The target was PndC, a post-segregation killing protein from Enterobacteriaceae. Its binding site consisted mostly of loops, with a small contribution from strands, and mixed aromatic and other hydrophobic side chains with charges of both signs. The binder was a nanobody (VHH).

Target sequence: MTVSSTISVFCRDGVFRTVYCHLHGEPTWNGRILHTNYATGQLAEALVEHGDIRCLGPRCDKSAGHTLQNPVDGVTAYYGRDSGFRMDSEAREYRSFMEAIATESTEEVRFH

Starting nanobody: EVQLVESGGGLVQAGGSLRLSCVASGITLGDHPIAWYRQPPGNERDWVATILYKRLNYADSVKGRFTVSRDNAKNTLYLQMNSLEPEDTATYYCWDFDDIIWGQGTLVTVSS

This is the structural model for those sequences.
């Protein structure tokens, strides 16, 4: 049904931070969003800061009223930040890209 | 109509075990992020455990005693609770982060 993917970002502290990203629509659409809106290291780090993503959008800062139940158009929806309930959805940290790939499994689209 | 129905609660003595079930209807759980929460009498709902994709995460208070598993053929999530303590007394709920729905809850009472 849905195809899961991951986003891995090499951060300024020297680690890869990897989050789950639920795939809405075709994979090329998510790739365009990442390339267009999260192309710098600072923007990519901000994207993964809030953990696992339900729906990727062009902006990731929390807009007023933005929830999983009532998402604001164009704003990334996070399972943790935007649910109103605690869940462990934090980005996973890896020392290398190969470690991230080996651990996060084979059905992923990866970006950094 | 989308529903989550918890069952398997009951009265058990400290040190005992119970297995709770969360059965979904009207949806296919698949790899949906699902969590168990519990609400002790007179208290707020506390997070217990989450399954997100291939990852299992547990609250520190239940780690090593509780296990989450998923049986997609039965569209069911399980919570195996071992070495139960009186502090585990609560109504247990399952929560589907993708469909934004709670179950009705099942009561667990652990006597000393």
């Amino acid at each position: 049904m849905t195809v899961s993917s991951t986003i891995s970002v090499f951060c300024r502290d020297g680690v890869f931070r990897t989050v789950y990203c639920h795939l809405h629509g075709e994979p090329t659409w998510n790739g365009r969003i990442l390339h267009t809106n999260y192309a710098t290291g600072q923007l990519a780090e901000a994207l993964v800061e809030h953990g696992d993503i339900r729906c990727l959008g062009p902006r990731c800062d929390k807009s007023a009223g933005h929830t999983l139940q009532n998402p604001v158009d164009g704003v990334t929806a996070y399972y943790g930040r935007d649910s109103g309930f605690r869940m462990d959805s934090e980005a996973r940290e890896y020392r290398s890209f190969m470690e991230a790939i080996a651990t996060e499994s084979t059905e992923e689209v990866r970006f950094h | 109509e989308v529903q989550l129905v918890e069952s398997g609660g009951g009265l058990v003595q400290a040190g005992g075990s119970l297995r709770l079930s969360c059965v979904a209807s009207g949806i296919t759980l698949g790899d949906h992020p699902i969590a168990w929460y519990r609400q002790p009498p007179g208290n707020e709902r506390d997070w217990v455990a989450t399954i997100l994709y291939k990852r299992l995460n547990y609250a520190d208070s239940v780690k090593g005693r509780f296990t989450v598993s998923r049986d997609n053929a039965k569209n069911t999530l399980y919570l195996q609770m071992n070495s139960l303590e009186p502090e585990d007394t609560a109504t247990y709920y399952c929560w589907d982060f993708d469909d934004i729905i709670w179950g009705q809850g099942t009561l667990v009472t652990v006597s000393s």

All structures here were predicted, and every verdict on binding was computed from them rather than measured. Residues are numbered sequentially along each chain, not by an antibody scheme.

In the starting model, the binder's framework residues Tyr37, Trp47 and Trp102, with Trp95 and Phe97 of CDR3, gathered around the target loop carrying Phe85 and Met87. CDR2 faced the target's Tyr20, Asp52 and Arg92, CDR1 touched its Tyr79, and CDR3 also reached its Arg54, Gln69 and Tyr79. This design served as the first lead, and each mutant was made from, and compared with, the current lead.

The first mutant had lysine in place of Tyr53 in CDR2, and its predicted affinity was lower. The tyrosine had rested against the target's Ser4 and Tyr20. The mutant could not be placed reliably on the target, so what the lysine did there remained unclear.

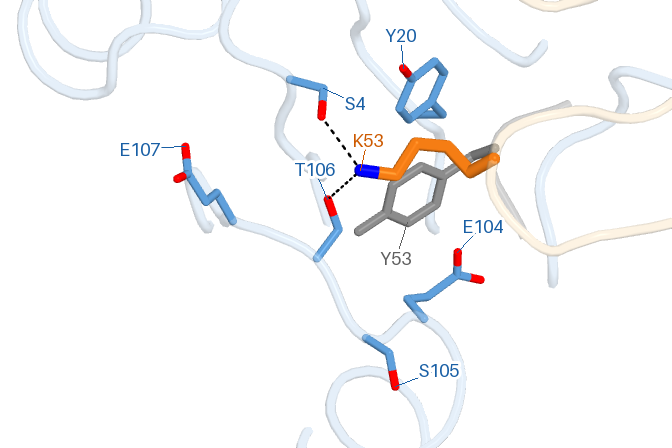
Lysine (orange) in place of Tyr53 (gray), with target residues including Ser4 and Tyr20 in blue. Throughout, dashed lines are the polar contacts of just the one model drawn; the text goes by what most predictions agree on, which may be fewer bonds.

Aspartate in place of His32, in CDR1, was predicted to be neutral. The histidine had made no lasting contact, and the aspartate only grazed the target's His22. Binder Asp98 gained a hydrogen bond to that same residue, but the lead stayed as it was.

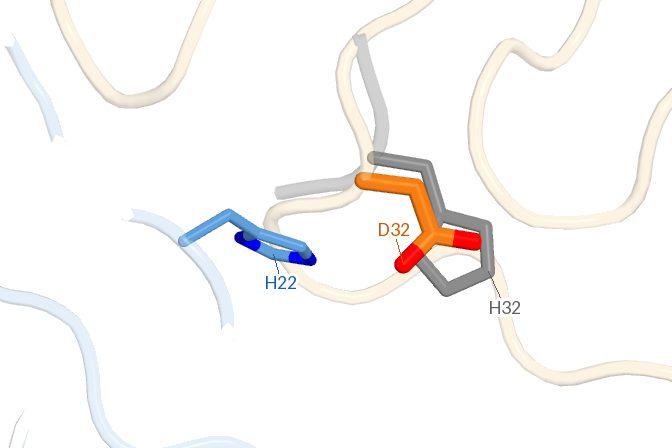
Aspartate in place of His32, near target His22.

A mutant combining isoleucine in place of Thr50 and glycine in place of Arg55, both in CDR2, with leucine in place of Ile100 in CDR3 was disfavored by the calculation. No dependable complex emerged. Arg55 had formed a salt bridge with target Asp52, which glycine cannot do. That was a plausible cause, although the changes beside target Met87 and Gln69 could also have contributed.

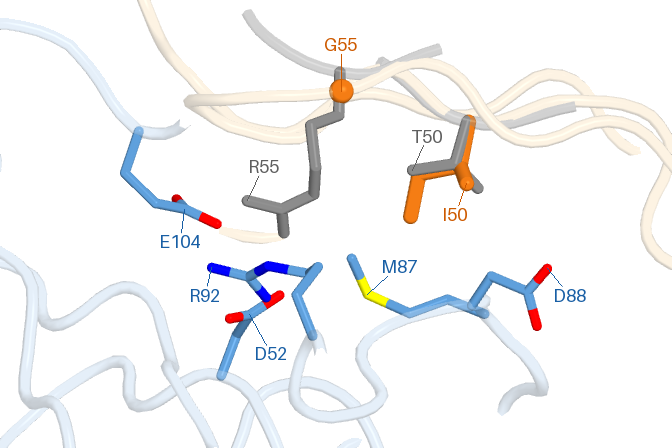
Glycine in place of Arg55 and isoleucine in place of Thr50, laid onto the earlier design's pose near target Asp52, Met87 and Arg92.

With leucine in place of Ile34 in CDR1, plus arginine in place of Leu52 and threonine in place of Asn57 in CDR2, predicted affinity was about the same. Position 34 stayed out of contact, and Thr57 hydrogen-bonded to target Asp88. Arg52 traded the leucine's packing for a salt bridge to target Asp52 and a hydrogen bond to the target backbone, but sat near the like-charged target Arg92. Binder Asp98 also lost its salt bridge to target Arg54. Gains and losses may have cancelled, and the mutations were not kept.

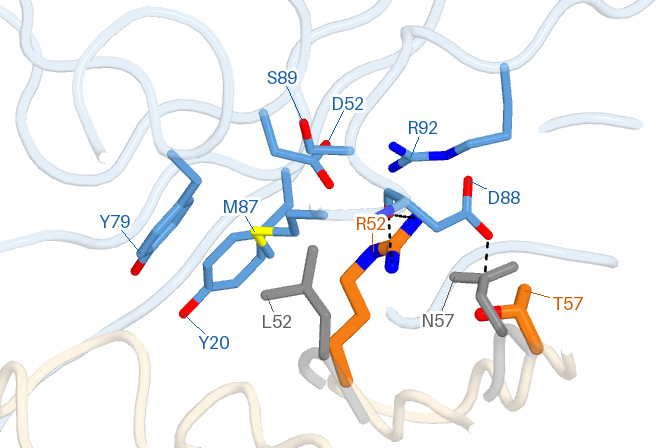
Arginine in place of Leu52 and threonine in place of Asn57, with target Asp52, Asp88 and Arg92.

Next came valine in place of Pro33 in CDR1, with alanine in place of Asp99 and phenylalanine in place of Ile100 in CDR3, and the modelled interaction got stronger. Valine kept the proline's contact with target Tyr79 and added target His22, to which the backbone of binder Asp31 now hydrogen-bonded. Phenylalanine covered the target's Leu68 as well as its Gln69, while position 99 remained out of contact. Broader hydrophobic packing may have helped, though no single mutation could be credited. This mutant became the current lead.

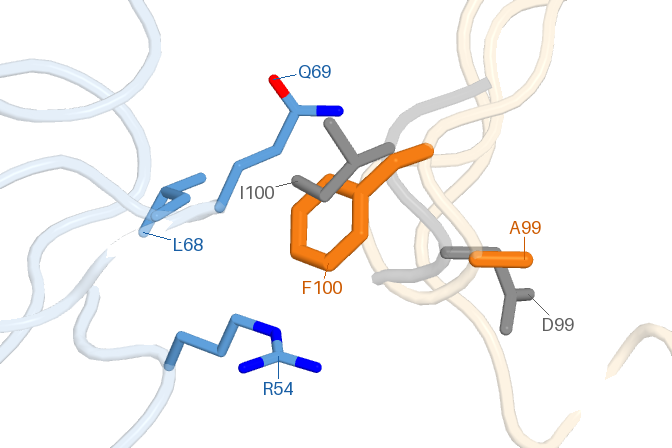
Phenylalanine in place of Ile100 and alanine in place of Asp99, with target Arg54, Leu68 and Gln69.

Glycine in place of Tyr53 left the modelled interaction essentially unchanged. In the current lead the ring lay against target Tyr20 and Thr106, whereas glycine hardly reached the former. The mutation was not adopted, but it suggested that a large side chain can touch the target and still contribute little.

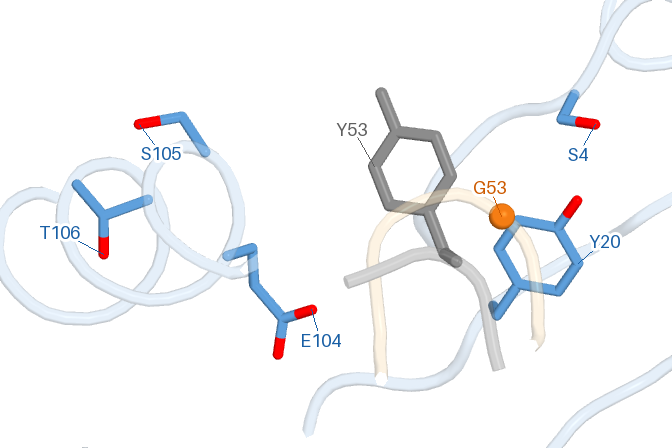
Glycine in place of Tyr53, with target Tyr20 and Thr106.

Threonine in place of Asn57, now on its own, was predicted to be beneficial. The asparagine had hydrogen-bonded to the backbone of target Asp88. Threonine packed against that residue instead, and binder Asp98 gained packing with target Tyr79. The compact, branched side chain may have fitted this spot better, and it was carried forward.

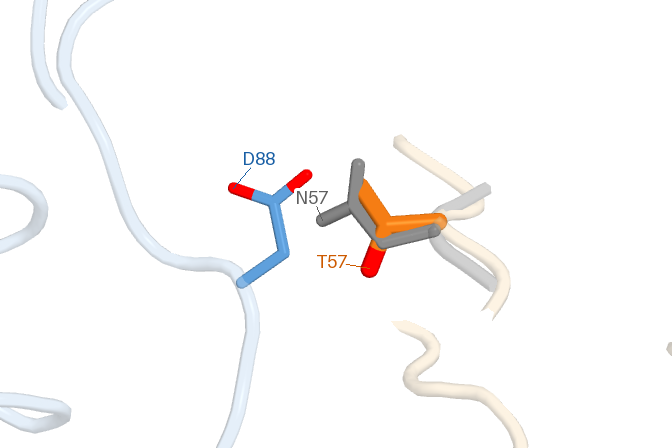
Threonine in place of Asn57, beside target Asp88.

Arginine in place of Phe100 made the modelled interaction much weaker. The ring had lain on target Leu68 and Gln69. Arginine hydrogen-bonded to their backbones but brought its positive charge close to target Arg54, and binder Asp98 lost its hold on target Tyr79. Repulsion and the disturbance to Asp98 probably outweighed the new bonds.

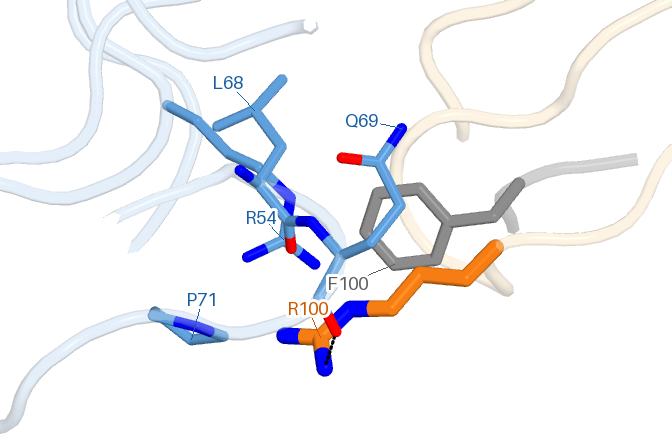
Arginine in place of Phe100, with target Arg54, Leu68, Gln69 and Pro71.

Tyrosine in place of His32, methionine in place of Val33 and serine in place of Phe100 were together strongly disfavored by the calculation. The tyrosine reached target His22 and the methionine reached target Met87, which binder Thr50 no longer touched. Serine offered a hydrogen bond to target Gln69 but none of the ring's packing. Losing that hydrophobic cover was a likely cost, though it was not tested separately.

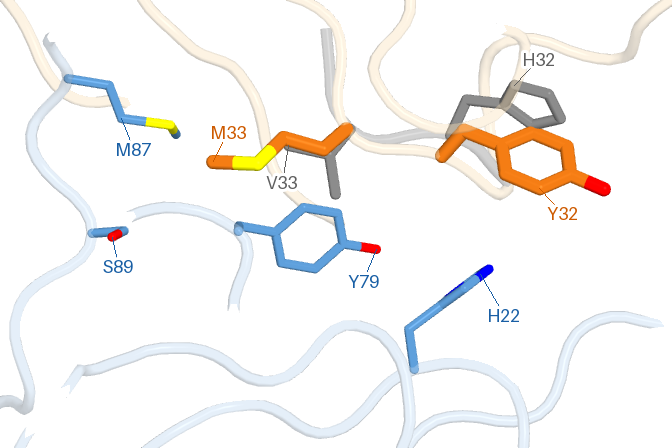
Methionine in place of Val33 and tyrosine in place of His32, with target His22, Tyr79 and Met87.

Aspartate in place of His32 was tried again on the current lead, and predicted affinity was higher. As before, the aspartate only brushed target His22, while binder Asp98 gained a hydrogen bond to it. The contacts did not explain why the outcome differed this time, but a mutation's effect can depend on the sequence around it. Asp32 was kept.

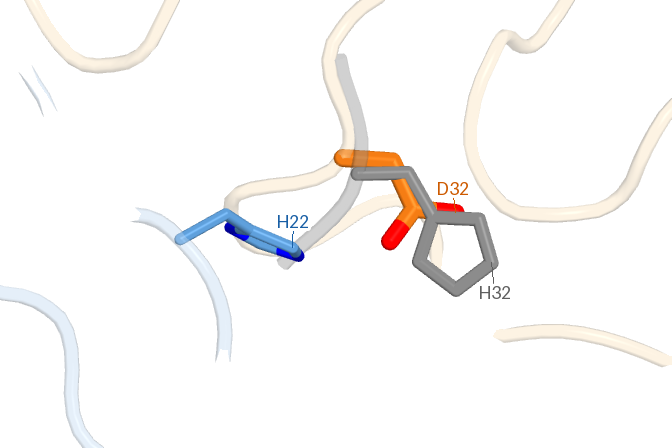
Aspartate in place of His32, shown with target His22.

A CDR2 mutant with isoleucine in place of Leu52, glycine in place of Tyr53 and glycine in place of Lys54 was favored by the calculation. Isoleucine retained the contacts with target Tyr20 and Asp52 and added target Tyr79, while binder Asp31 settled against target His22. The tyrosine's packing and its hydrogen bond to the backbone of target Ser105 were given up, and both glycines merely skimmed the surface. A more flexible loop may have helped the isoleucine to seat. All three mutations entered the current lead.

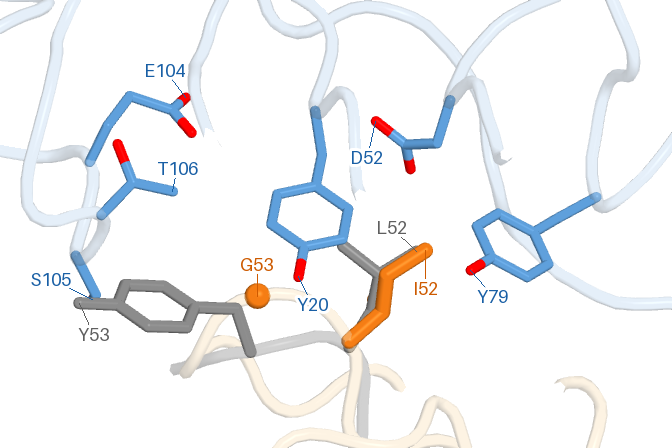
Isoleucine in place of Leu52 and glycine in place of Tyr53, with target Tyr20, Asp52 and Tyr79.

Aspartate in place of Arg55 was predicted to be highly deleterious. The arginine had paired with target Asp52 and lain against target Arg92 despite their like charges. The mutant had no trustworthy binding geometry, but reversing the charge would be expected to turn the salt bridge into a repulsion.

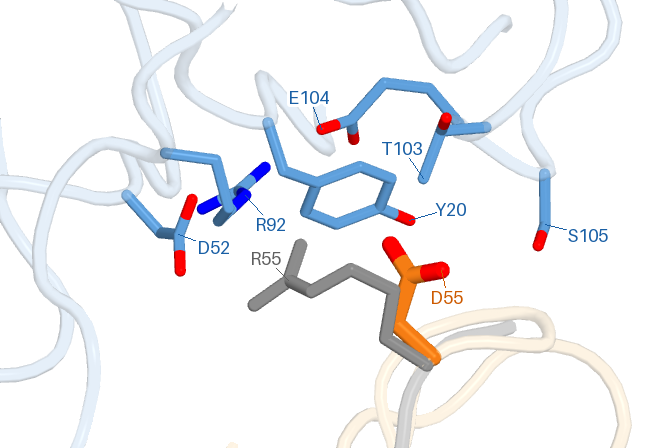
Aspartate in place of Arg55, laid onto the earlier design's pose near target Asp52 and Arg92.

With arginine in place of Gly53, leucine in place of Arg55 and glutamate in place of Asp98 in CDR3, predicted affinity was far lower. Arg53 leaned on target Tyr20, and Leu55 touched target Arg92 but could not pair with target Asp52. The longer glutamate kept the salt bridge to target Arg54 and the hydrogen bond to target Tyr79, yet lost the bond to target His22. Either polar loss could have mattered.

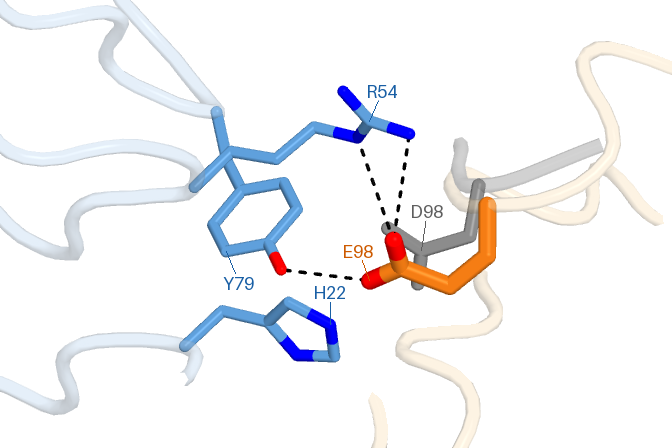
Glutamate in place of Asp98, with target His22, Arg54 and Tyr79.

Another mutant carried isoleucine in place of Val33, glycine in place of Ile52 and valine in place of Asp98, and the calculation strongly disfavored it. All three original residues had touched target Tyr79. No reliable complex was available to inspect, but glycine lacks a side chain for packing, and valine cannot supply the aspartate's charge or side-chain hydrogen bonds.

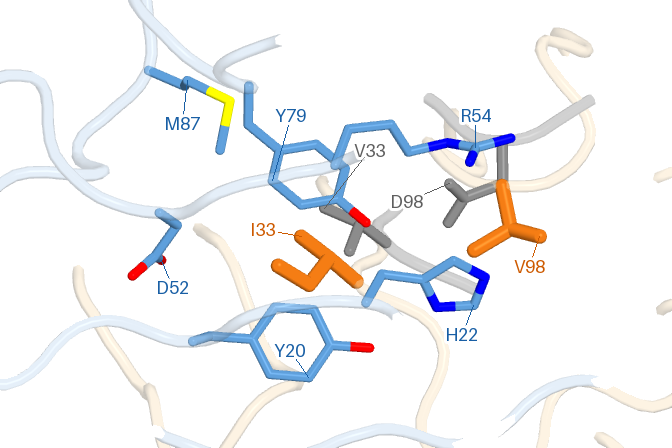
Valine in place of Asp98 and isoleucine in place of Val33, with target His22, Arg54 and Tyr79.

Serine in place of Gly53, histidine in place of Arg55 and proline in place of Asp98 gave a much weaker modelled interaction. This mutant's position on the target was also uncertain. Histidine is mostly uncharged and proline has no acidic group, so the salt bridges to target Asp52 and Arg54 were presumably lost.

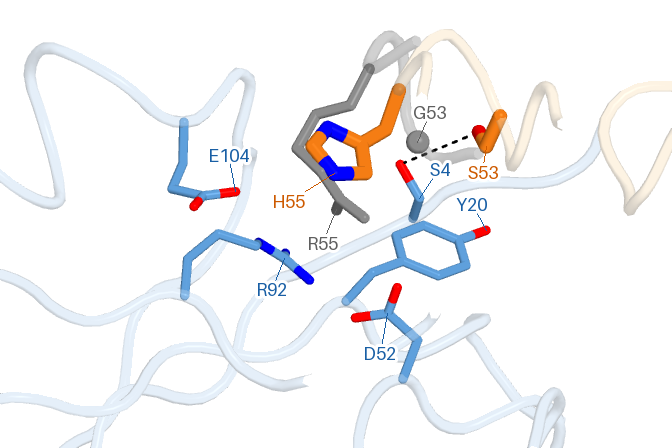
Histidine in place of Arg55 and serine in place of Gly53, with target Tyr20, Asp52 and Arg92.

The combination of serine in place of Asp31 in CDR1, valine in place of Ile52 and serine in place of Asp98 was predicted to be severely deleterious. Both serines made only glancing contact, and the shorter valine held on to target Tyr20 alone. Binder Asp32 took up interactions with the target's His22, Arg54 and Tyr79, the former partners of Asp98, but this apparently could not make up for the losses.

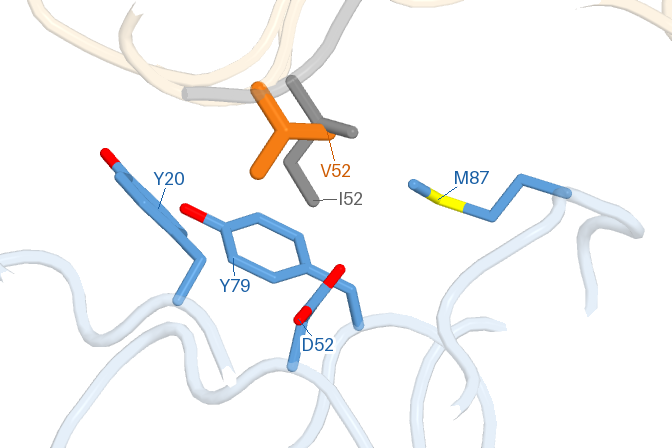
Valine in place of Ile52, with target Tyr20, Asp52 and Tyr79.

Leucine in place of Gly53 lowered predicted affinity. It rested against target Tyr20, which glycine had scarcely reached, but binder Asp31 and Asp98 lost their contacts with target His22, and binder Ile52 left target Tyr79. Size alone was an unlikely cause, since tyrosine had earlier matched glycine here. In this version of the loop, leucine may have shifted the binder away from more useful contacts.

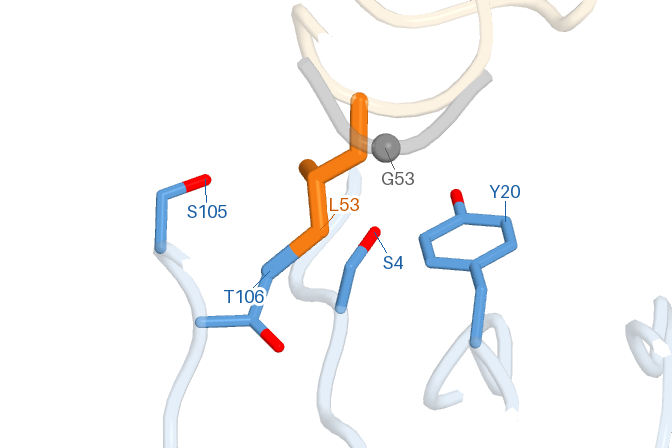
Leucine in place of Gly53, with target Tyr20, Ser105 and Thr106.

With leucine in place of Val33, isoleucine in place of Trp95 in CDR3 and tyrosine in place of Asp98, the modelled interaction got far weaker. Leu33 touched the target's Tyr79 and Met87, and Ile95 still met its Phe85. Tyr98 simply lay against target Arg54, without the aspartate's salt bridge or hydrogen bonds, and binder Phe97 lost contact with target Tyr79. The missing polar network was again a likely contributor.

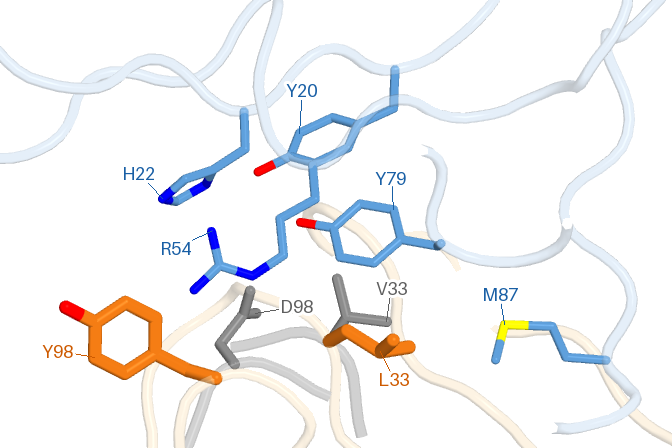
Tyrosine in place of Asp98 and leucine in place of Val33, with target Arg54, Tyr79 and Met87.

The best design overall was the lead carrying Asp32, Val33, Ile52, Gly53, Gly54, Thr57, Ala99 and Phe100. Its predicted affinity was far higher than that of the starting nanobody, and its interface was modelled with confidence.

Final nanobody: EVQLVESGGGLVQAGGSLRLSCVASGITLGDDVIAWYRQPPGNERDWVATIIGGRLTYADSVKGRFTVSRDNAKNTLYLQMNSLEPEDTATYYCWDFDAFIWGQGTLVTVSS

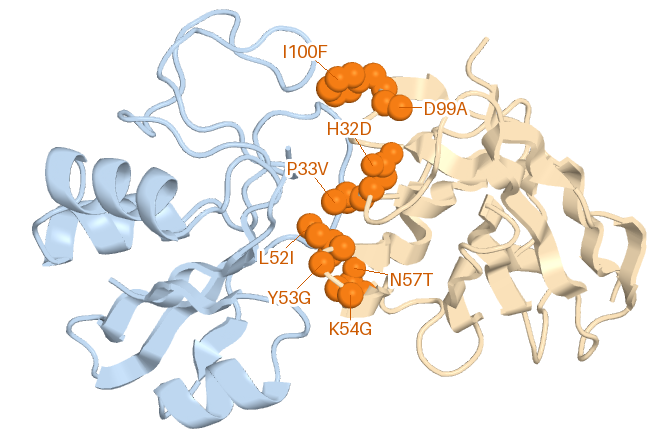
The whole final complex, with the target pale blue, the binder pale orange and the side chains that differ from the start as orange spheres.

Against this target, the predictions favored hydrophobic packing combined with well-placed complementary charges. Binder position 55 called for arginine to pair with target Asp52, and position 98 for aspartate to engage target Arg54, His22 and Tyr79. Every mutant that replaced either was disfavored, although Asp98 was only ever changed alongside other residues. The binder's aromatic Tyr37, Trp47, Trp95, Phe97 and Trp102 covered the target loop around Phe85 and Met87 in both the starting and final models, but their individual importance went largely untested.

Around that core, the favored designs had valine at binder position 33 and isoleucine at 52 against target Tyr79, threonine at 57 against target Asp88, and phenylalanine at 100 over target Leu68 and Gln69. Glycine sufficed at binder positions 53 and 54, and aspartate at 32 helped in one of two backgrounds. The predictions argued against a negative charge at 55, a positive charge at 100 near target Arg54, lysine or leucine at 53, and new contacts gained at the expense of the network around binder Asp98.